# Nanobody substitutions against a Bdellovibrionales DUF493 domain-containing protein

Target sequence: MSEEDSANIERLKALLESNHDFPTKYMFKFIVPQTKEREVKNIFPYENVRMNFSKRGKYISITVELLMESSEAVLEVYKAAQSIEGLIAL

Starting nanobody, numbered sequentially along the chain: QVQLQESGGGLVQPGGSLRLSCAASGSISSLEAIGWYRQVPGKERELVATINRYGIENFADSARGRFTISRGNAKNTVYLQMNNLKPEDTAVYYCWSVGSFDPDDITWGQGTQVTVSS

Backbone model:
Amino acid sequence: MSEEDSANIERLKALLESNHDFPTKYMFKFIVPQTKEREVKNIFPYENVRMNFSKRGKYISITVELLMESSEAVLEVYKAAQSIEGLIAL
Amino acid sequence: QVQLQESGGGLVQPGGSLRLSCAASGSISSLEAIGWYRQVPGKERELVATINRYGIENFADSARGRFTISRGNAKNTVYLQMNNLKPEDTAVYYCWSVGSFDPDDITWGQGTQVTVSS
Repeated sequence: MSEEDSANIERLKALLESNHDFPTKYMFKFIVPQTKEREVKNIFPYENVRMNFSKRGKYISITVELLMESSEAVLEVYKAAQSIEGLIAL
Repeated sequence: QVQLQESGGGLVQPGGSLRLSCAASGSISSLEAIGWYRQVPGKERELVATINRYGIENFADSARGRFTISRGNAKNTVYLQMNNLKPEDTAVYYCWSVGSFDPDDITWGQGTQVTVSS
């Protein structure tokens, strides 16, 4: 893990903690290429994943609300999501 | 309604740096993410970098490690710092935002030309 990555993680952790009291319900929102639907479901194998398809069919918007125990748990979700090429975290 | 205004494009030599700015105005309290796409003539627009309301960043593989994205103090401006520029980075760079969780609810700026040429 690079020094830049460590500083980014600490900044994100501080932002999460300043905006939330954990444990809390946390809403993840993503936009992904349509071809990446299965990869997103692998991260979120829960029934509460909501998907909306774009009118032109190129992108999917993803909403999932989870009870998150800590800011670290939220960061691990974002870390896993960033492995998906073309994903935009909202 | 959100409006986006880009600035900072121009001509730069290979290996050089350029900083793009995007100022968002209007109903910005509902912005979920803001960032940059680029378009080479004859190709579709492609992701460069985005940052969401919590500061989570996403980069295209071609930008990762060379470009950084940041928000201004007032959170209504986003910057793209582009380092070690290459001729293949030549494109029109568009500021981009989404204000709702509908992928069709996207706002685009007018674009700013970046040209990397010796």

Every structure and binding outcome here was computed, and none was measured.

## CDR2 and the target's helices and C-terminus

The first variant made the substitution I56->M in the binder's CDR2, where isoleucine packed against target L12, Y78 and A89. Predicted binding verdict: steady. Methionine reached the same three residues, suggesting that a flexible hydrophobic chain also fitted. The starting design remained the template, the best design so far and the basis for the next variant.

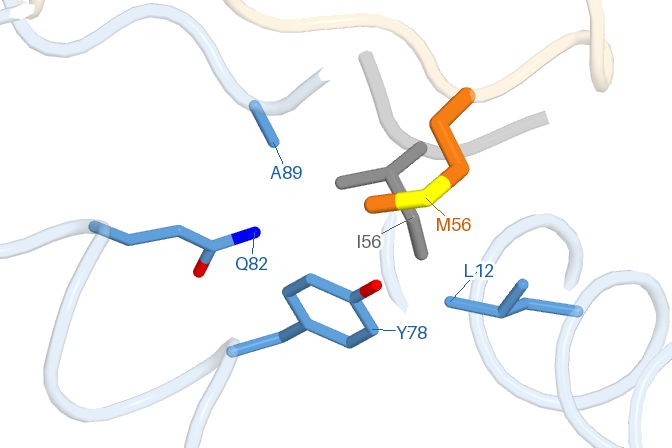
I56->M, with the old side chain in gray, the new one in orange and target L12, Y78, Q82 and A89 in blue. Here and below, any dashes link polar atoms that lie close in one sampled model; a bond that most other predictions lack is treated as absent in the text.

N52->L replaced a CDR2 asparagine that lay against target A89 and L90 and hydrogen-bonded to the L90 backbone. With leucine included, the binder was predicted to underperform the template, and the substitution was dropped. No reliable pose emerged, so the explanation is tentative: leucine resembles asparagine in size, but its side chain cannot form that bond.

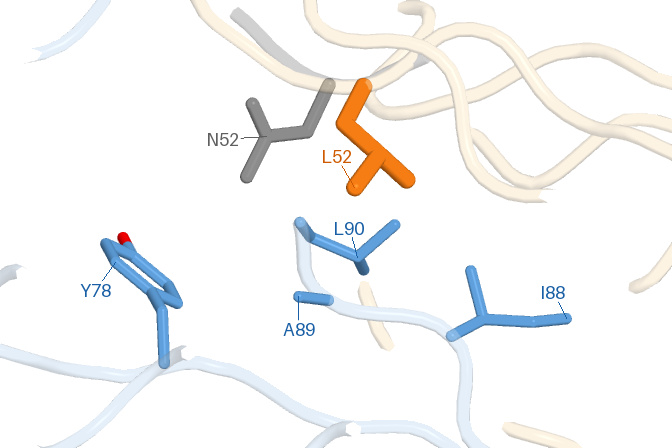
N52->L near target Y78, I88, A89 and L90.

Y54->A removed a CDR2 ring that packed against target H20 and Y26 and hydrogen-bonded to H20. So, this variant versus the template: they were predicted to bind about equally, and tyrosine stayed. Alanine only grazed target L12, L15 and Y26, which suggests that the ring's contacts had been worth little.

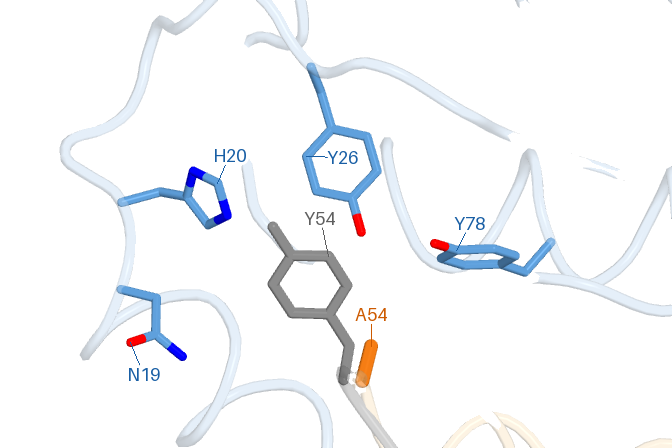
Y54->A near target N19, H20, Y26 and Y78.

## CDR3 and the target's strands and adjoining loop

V98->I enlarged a CDR3 residue that touched target I31 and L90. The variant's predicted affinity increased, and it became the template. Isoleucine touched only I31, and binder E32 lost both its salt bridge to target K29 and its contact with L90. The extra carbon may have improved the hydrophobic fit, but the contacts do not explain the gain.

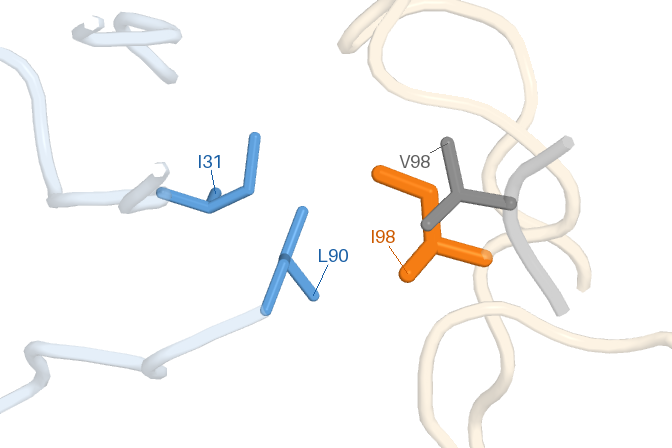
V98->I beside target I31 and L90.

D104->Y changed a CDR3 aspartate that rested on target S54 and K55 and hydrogen-bonded to the K55 backbone. Predicted binding verdict: worsened, so aspartate was retained. Tyrosine kept only the S54 contact, while binder Y37 and N58 lost their hold on target I88. Losing the bond to the loop was a plausible cause.

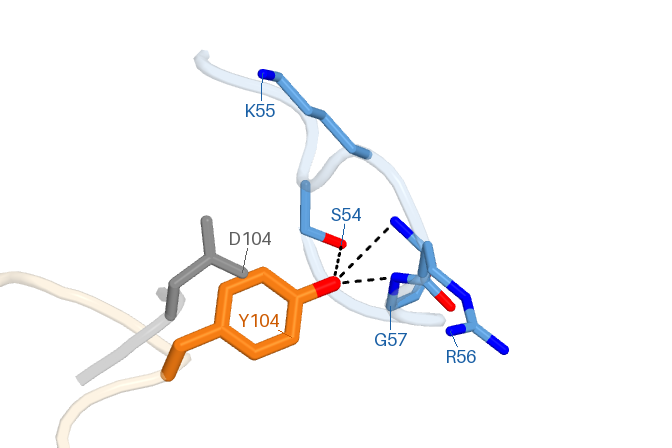
D104->Y beside target S54, K55, R56 and G57.

## CDR2 along the helices and the 80s loop

I56->L rearranged the branching of a binder side chain that now touched target L12 and Y78. With leucine in place, the binder was expected to track the template closely, and the template was unchanged. Leucine contacted only Y78, so the exact shape of this aliphatic residue seemed to matter little.

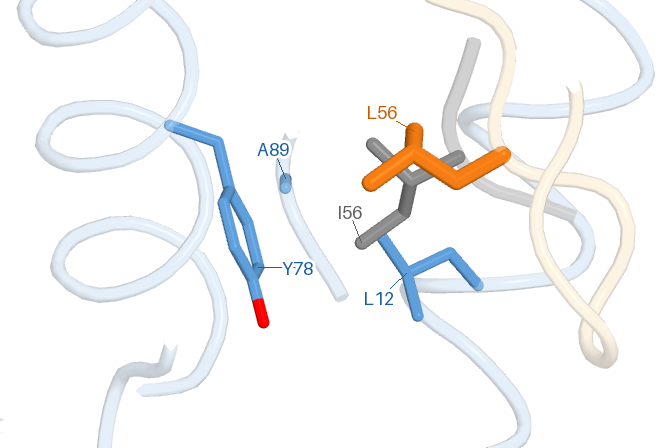
I56->L near target L12, Y78 and A89.

G55->I added a side chain at a CDR2 position with no consistent target contact. Set against the template, this variant was predicted to bind far more weakly, and it was discarded. Isoleucine merely brushed target R11. Binder L47 and N58 lost contact with target I88, and N58 lost its hydrogen bond to the A89 backbone. Isoleucine branches right next to the backbone, which may have strained a turn that glycine adopted easily.

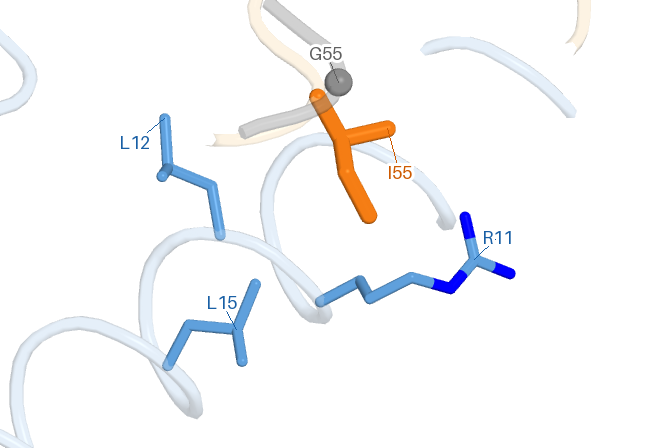
G55->I near target R11, L12 and L15.

N58->I replaced that CDR2 asparagine, which packed on target I88 and bonded to the A89 backbone. Predicted affinity was maintained, and the template kept asparagine. Isoleucine lay against target Q82, L87 and A89, and this packing may have offset the missing hydrogen bond.

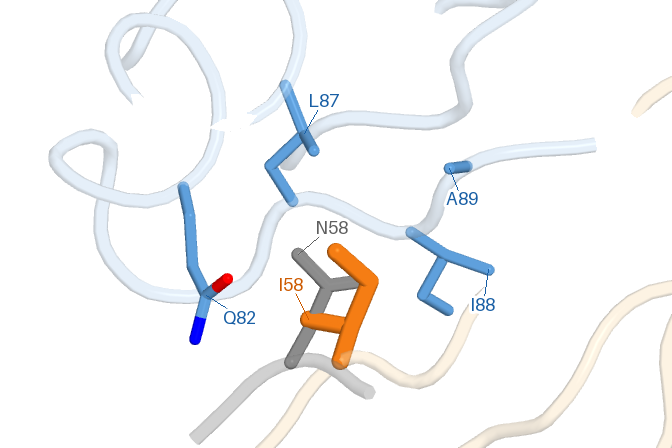
N58->I beside target Q82, L87, I88 and A89.

## CDR3 beside target Y59

I106->E put a charge on a CDR3 residue that packed against target Y59. Predicted binding verdict: improved. This variant became the template, carrying both I98 and E106. Glutamate hydrogen-bonded to Y59, and a carboxylate probably suited this polar spot, with the positively charged target R56 nearby, better than hydrocarbon did.

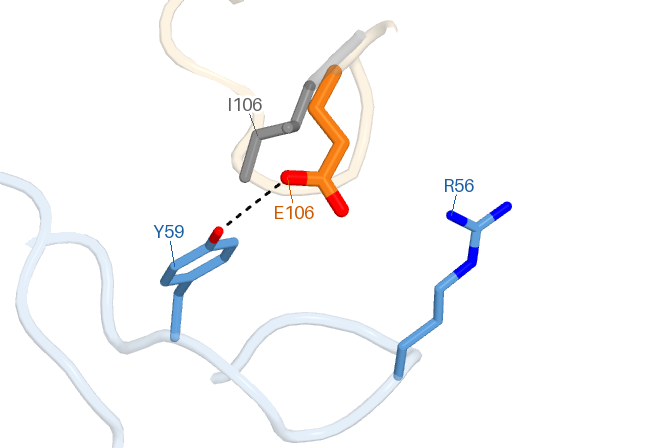
I106->E beside target R56 and Y59.

## CDR2 facing the helices

I56->V shortened the binder side chain lying on target L12 and Y78. The shortened binder was predicted to stay level with the template, which kept isoleucine. Valine held L12 alone. Since leucine had held only Y78, neither contact appeared individually essential.

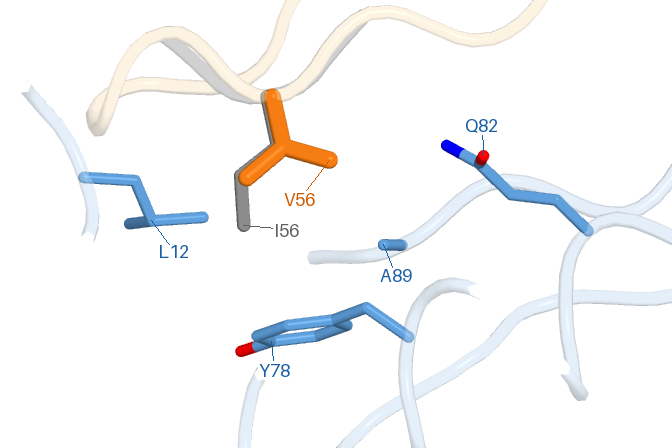
I56->V near target L12, Y78, Q82 and A89.

I56->F placed an aromatic ring at the same site between target L12 and Y78. So, the variant versus the template: the variant was predicted to bind more weakly, and it was set aside. Yet phenylalanine kept both contacts and added target N8, Q82 and A89. Because methionine, leucine and valine were all tolerated, the rigid ring may have crowded the site. Touching more residues need not mean fitting better.

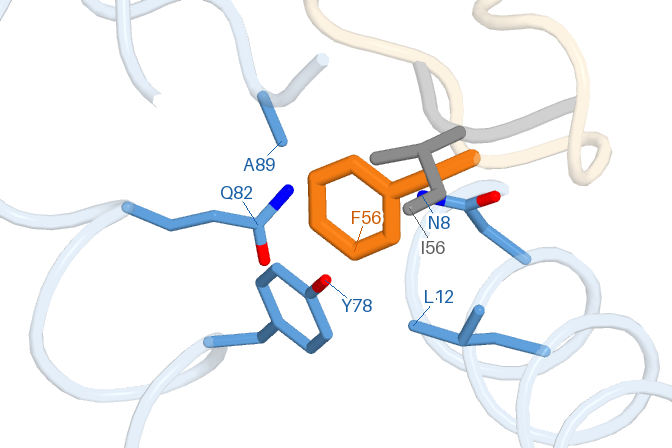
I56->F among target N8, L12, Y78, Q82 and A89.

G55->L returned to the CDR2 glycine, which in this template grazed target R11. The variant's computed affinity was essentially unchanged, and glycine stayed. Leucine also just brushed R11. It branches one carbon farther from the backbone than isoleucine, so the earlier penalty may have reflected branching more than size, although the templates differed at binder position 106.

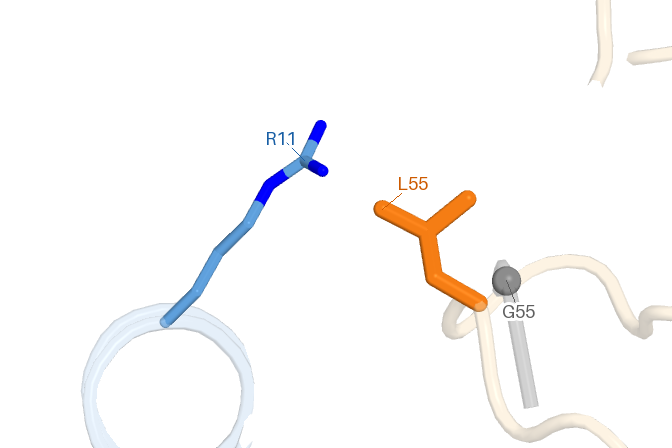
G55->L near target R11.

## The CDR3 tip and the outer edge of CDR2

D104->A trimmed the binder aspartate that touched target S54 and K55 and bonded to the K55 backbone. Predicted binding verdict: worsened, and aspartate was again retained. Alanine made no consistent target contact. A large replacement and a small one had now both lost that hydrogen bond, pointing to a need for the aspartate's short, polar side chain.

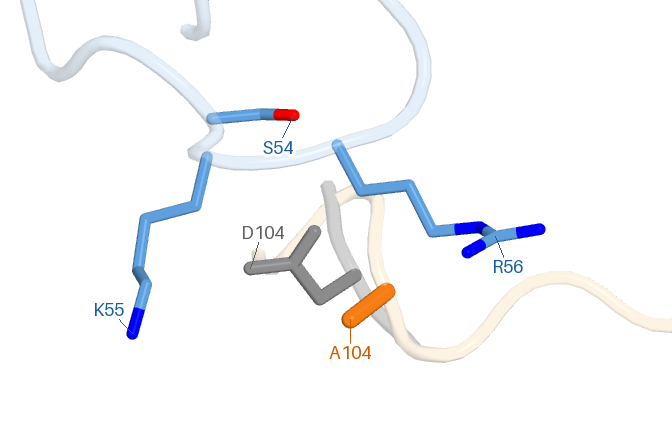
D104->A near target S54, K55 and R56.

Y54->F removed the hydroxyl from the CDR2 tyrosine, which by now only skimmed target L12 and L15. With phenylalanine included, the binder was expected to match the template, and the substitution was not adopted. The ring barely reached L15. As with alanine, the result suggested that tyrosine contributed little.

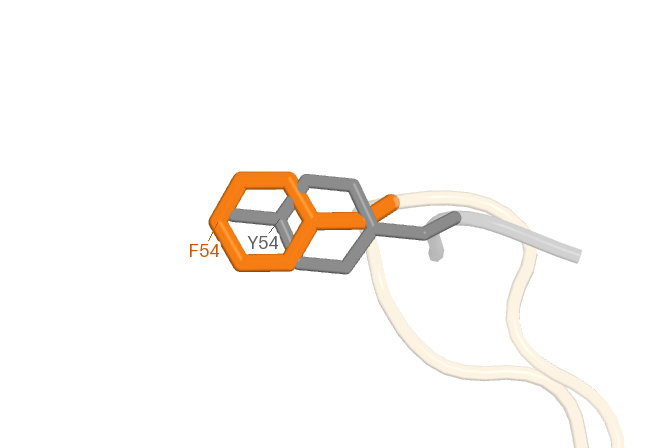
Y54->F, with no target residue close enough to be drawn.

P103->S exchanged a CDR3 proline that packed against target S54 and S61. Variant and template were predicted to bind about the same, so proline remained. Serine only grazed target K55. Meanwhile binder E32 regained its salt bridge to target K29 and binder F101 touched target I31, which may have compensated.

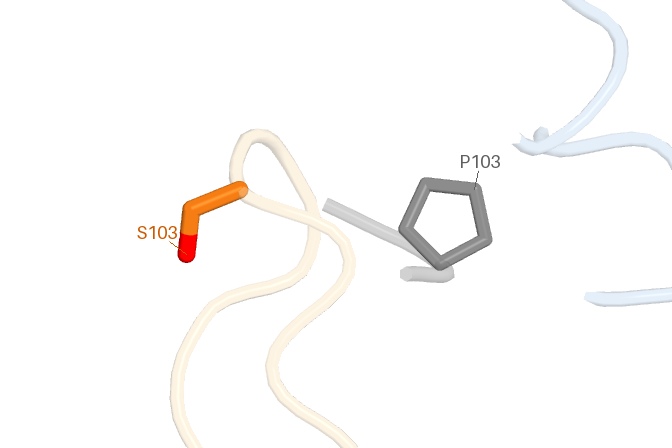
P103->S, with the old binder laid onto the new pose and no target residue near enough to show.

Y54->M swapped the CDR2 ring, still in light contact with target L12 and L15, for a flexible chain. The variant's predicted affinity increased, and it became the template. Methionine packed against target L15 and L16, and its backbone hydrogen-bonded to target R11. It could probably bend onto this hydrophobic helix face, where alanine was too short and the aromatic rings too rigid.

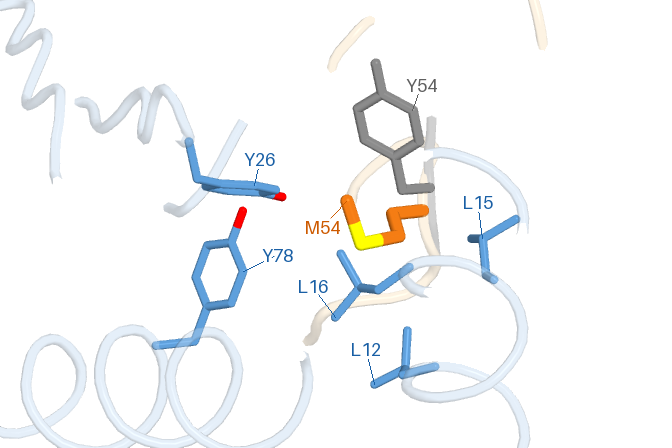
Y54->M among target L12, L15, L16, Y26 and Y78.

## The assembled interface

The best design overall combined V98->I, I106->E and Y54->M. It was predicted to bind far better than the starting nanobody, with a confidently modelled interface. In this model, binder E106 formed a salt bridge with target R56, while binder Y37 hydrogen-bonded to target Y59.

Final sequence: QVQLQESGGGLVQPGGSLRLSCAASGSISSLEAIGWYRQVPGKERELVATINRMGIENFADSARGRFTISRGNAKNTVYLQMNNLKPEDTAVYYCWSIGSFDPDDETWGQGTQVTVSS

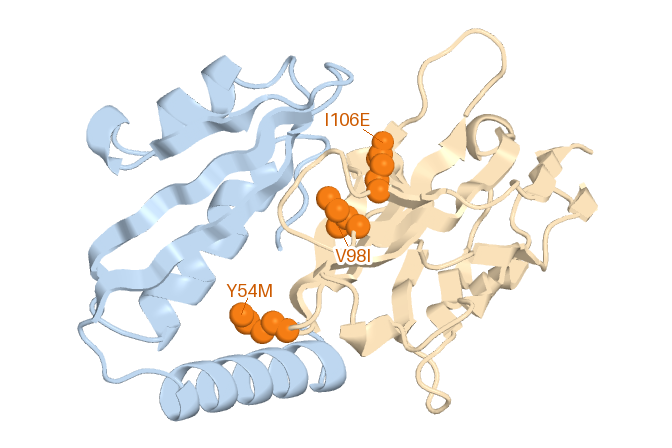
The final complex, with the target in pale blue, the binder in pale orange and the substituted side chains as orange spheres.

## What the target wants from a binder

The predictions favor a binder that grips the target's C-terminal stretch. Binder Y37, L47, T50, N58 and W96 surrounded target I88, and binder F101 covered target K29 and L90. Of these, only N58 was varied, and it tolerated isoleucine. Asparagine at binder position 52, hydrogen-bonded to the target backbone, was preferred to leucine.

Against the helices, the predictions favor nonaromatic hydrophobic side chains: methionine at binder position 54 for target L15 and L16, and isoleucine or a similar residue at 56 for target L12 and Y78. In CDR3 they favor isoleucine at 98, for reasons the contacts left unclear, and acidic residues facing the target's basic loop: aspartate at 104 for the K55 backbone and glutamate at 106 for R56 and Y59.

The substitutions to avoid, by these predictions, are leucine at binder position 52, phenylalanine at 56, tyrosine or alanine at 104 and, above all, isoleucine at 55.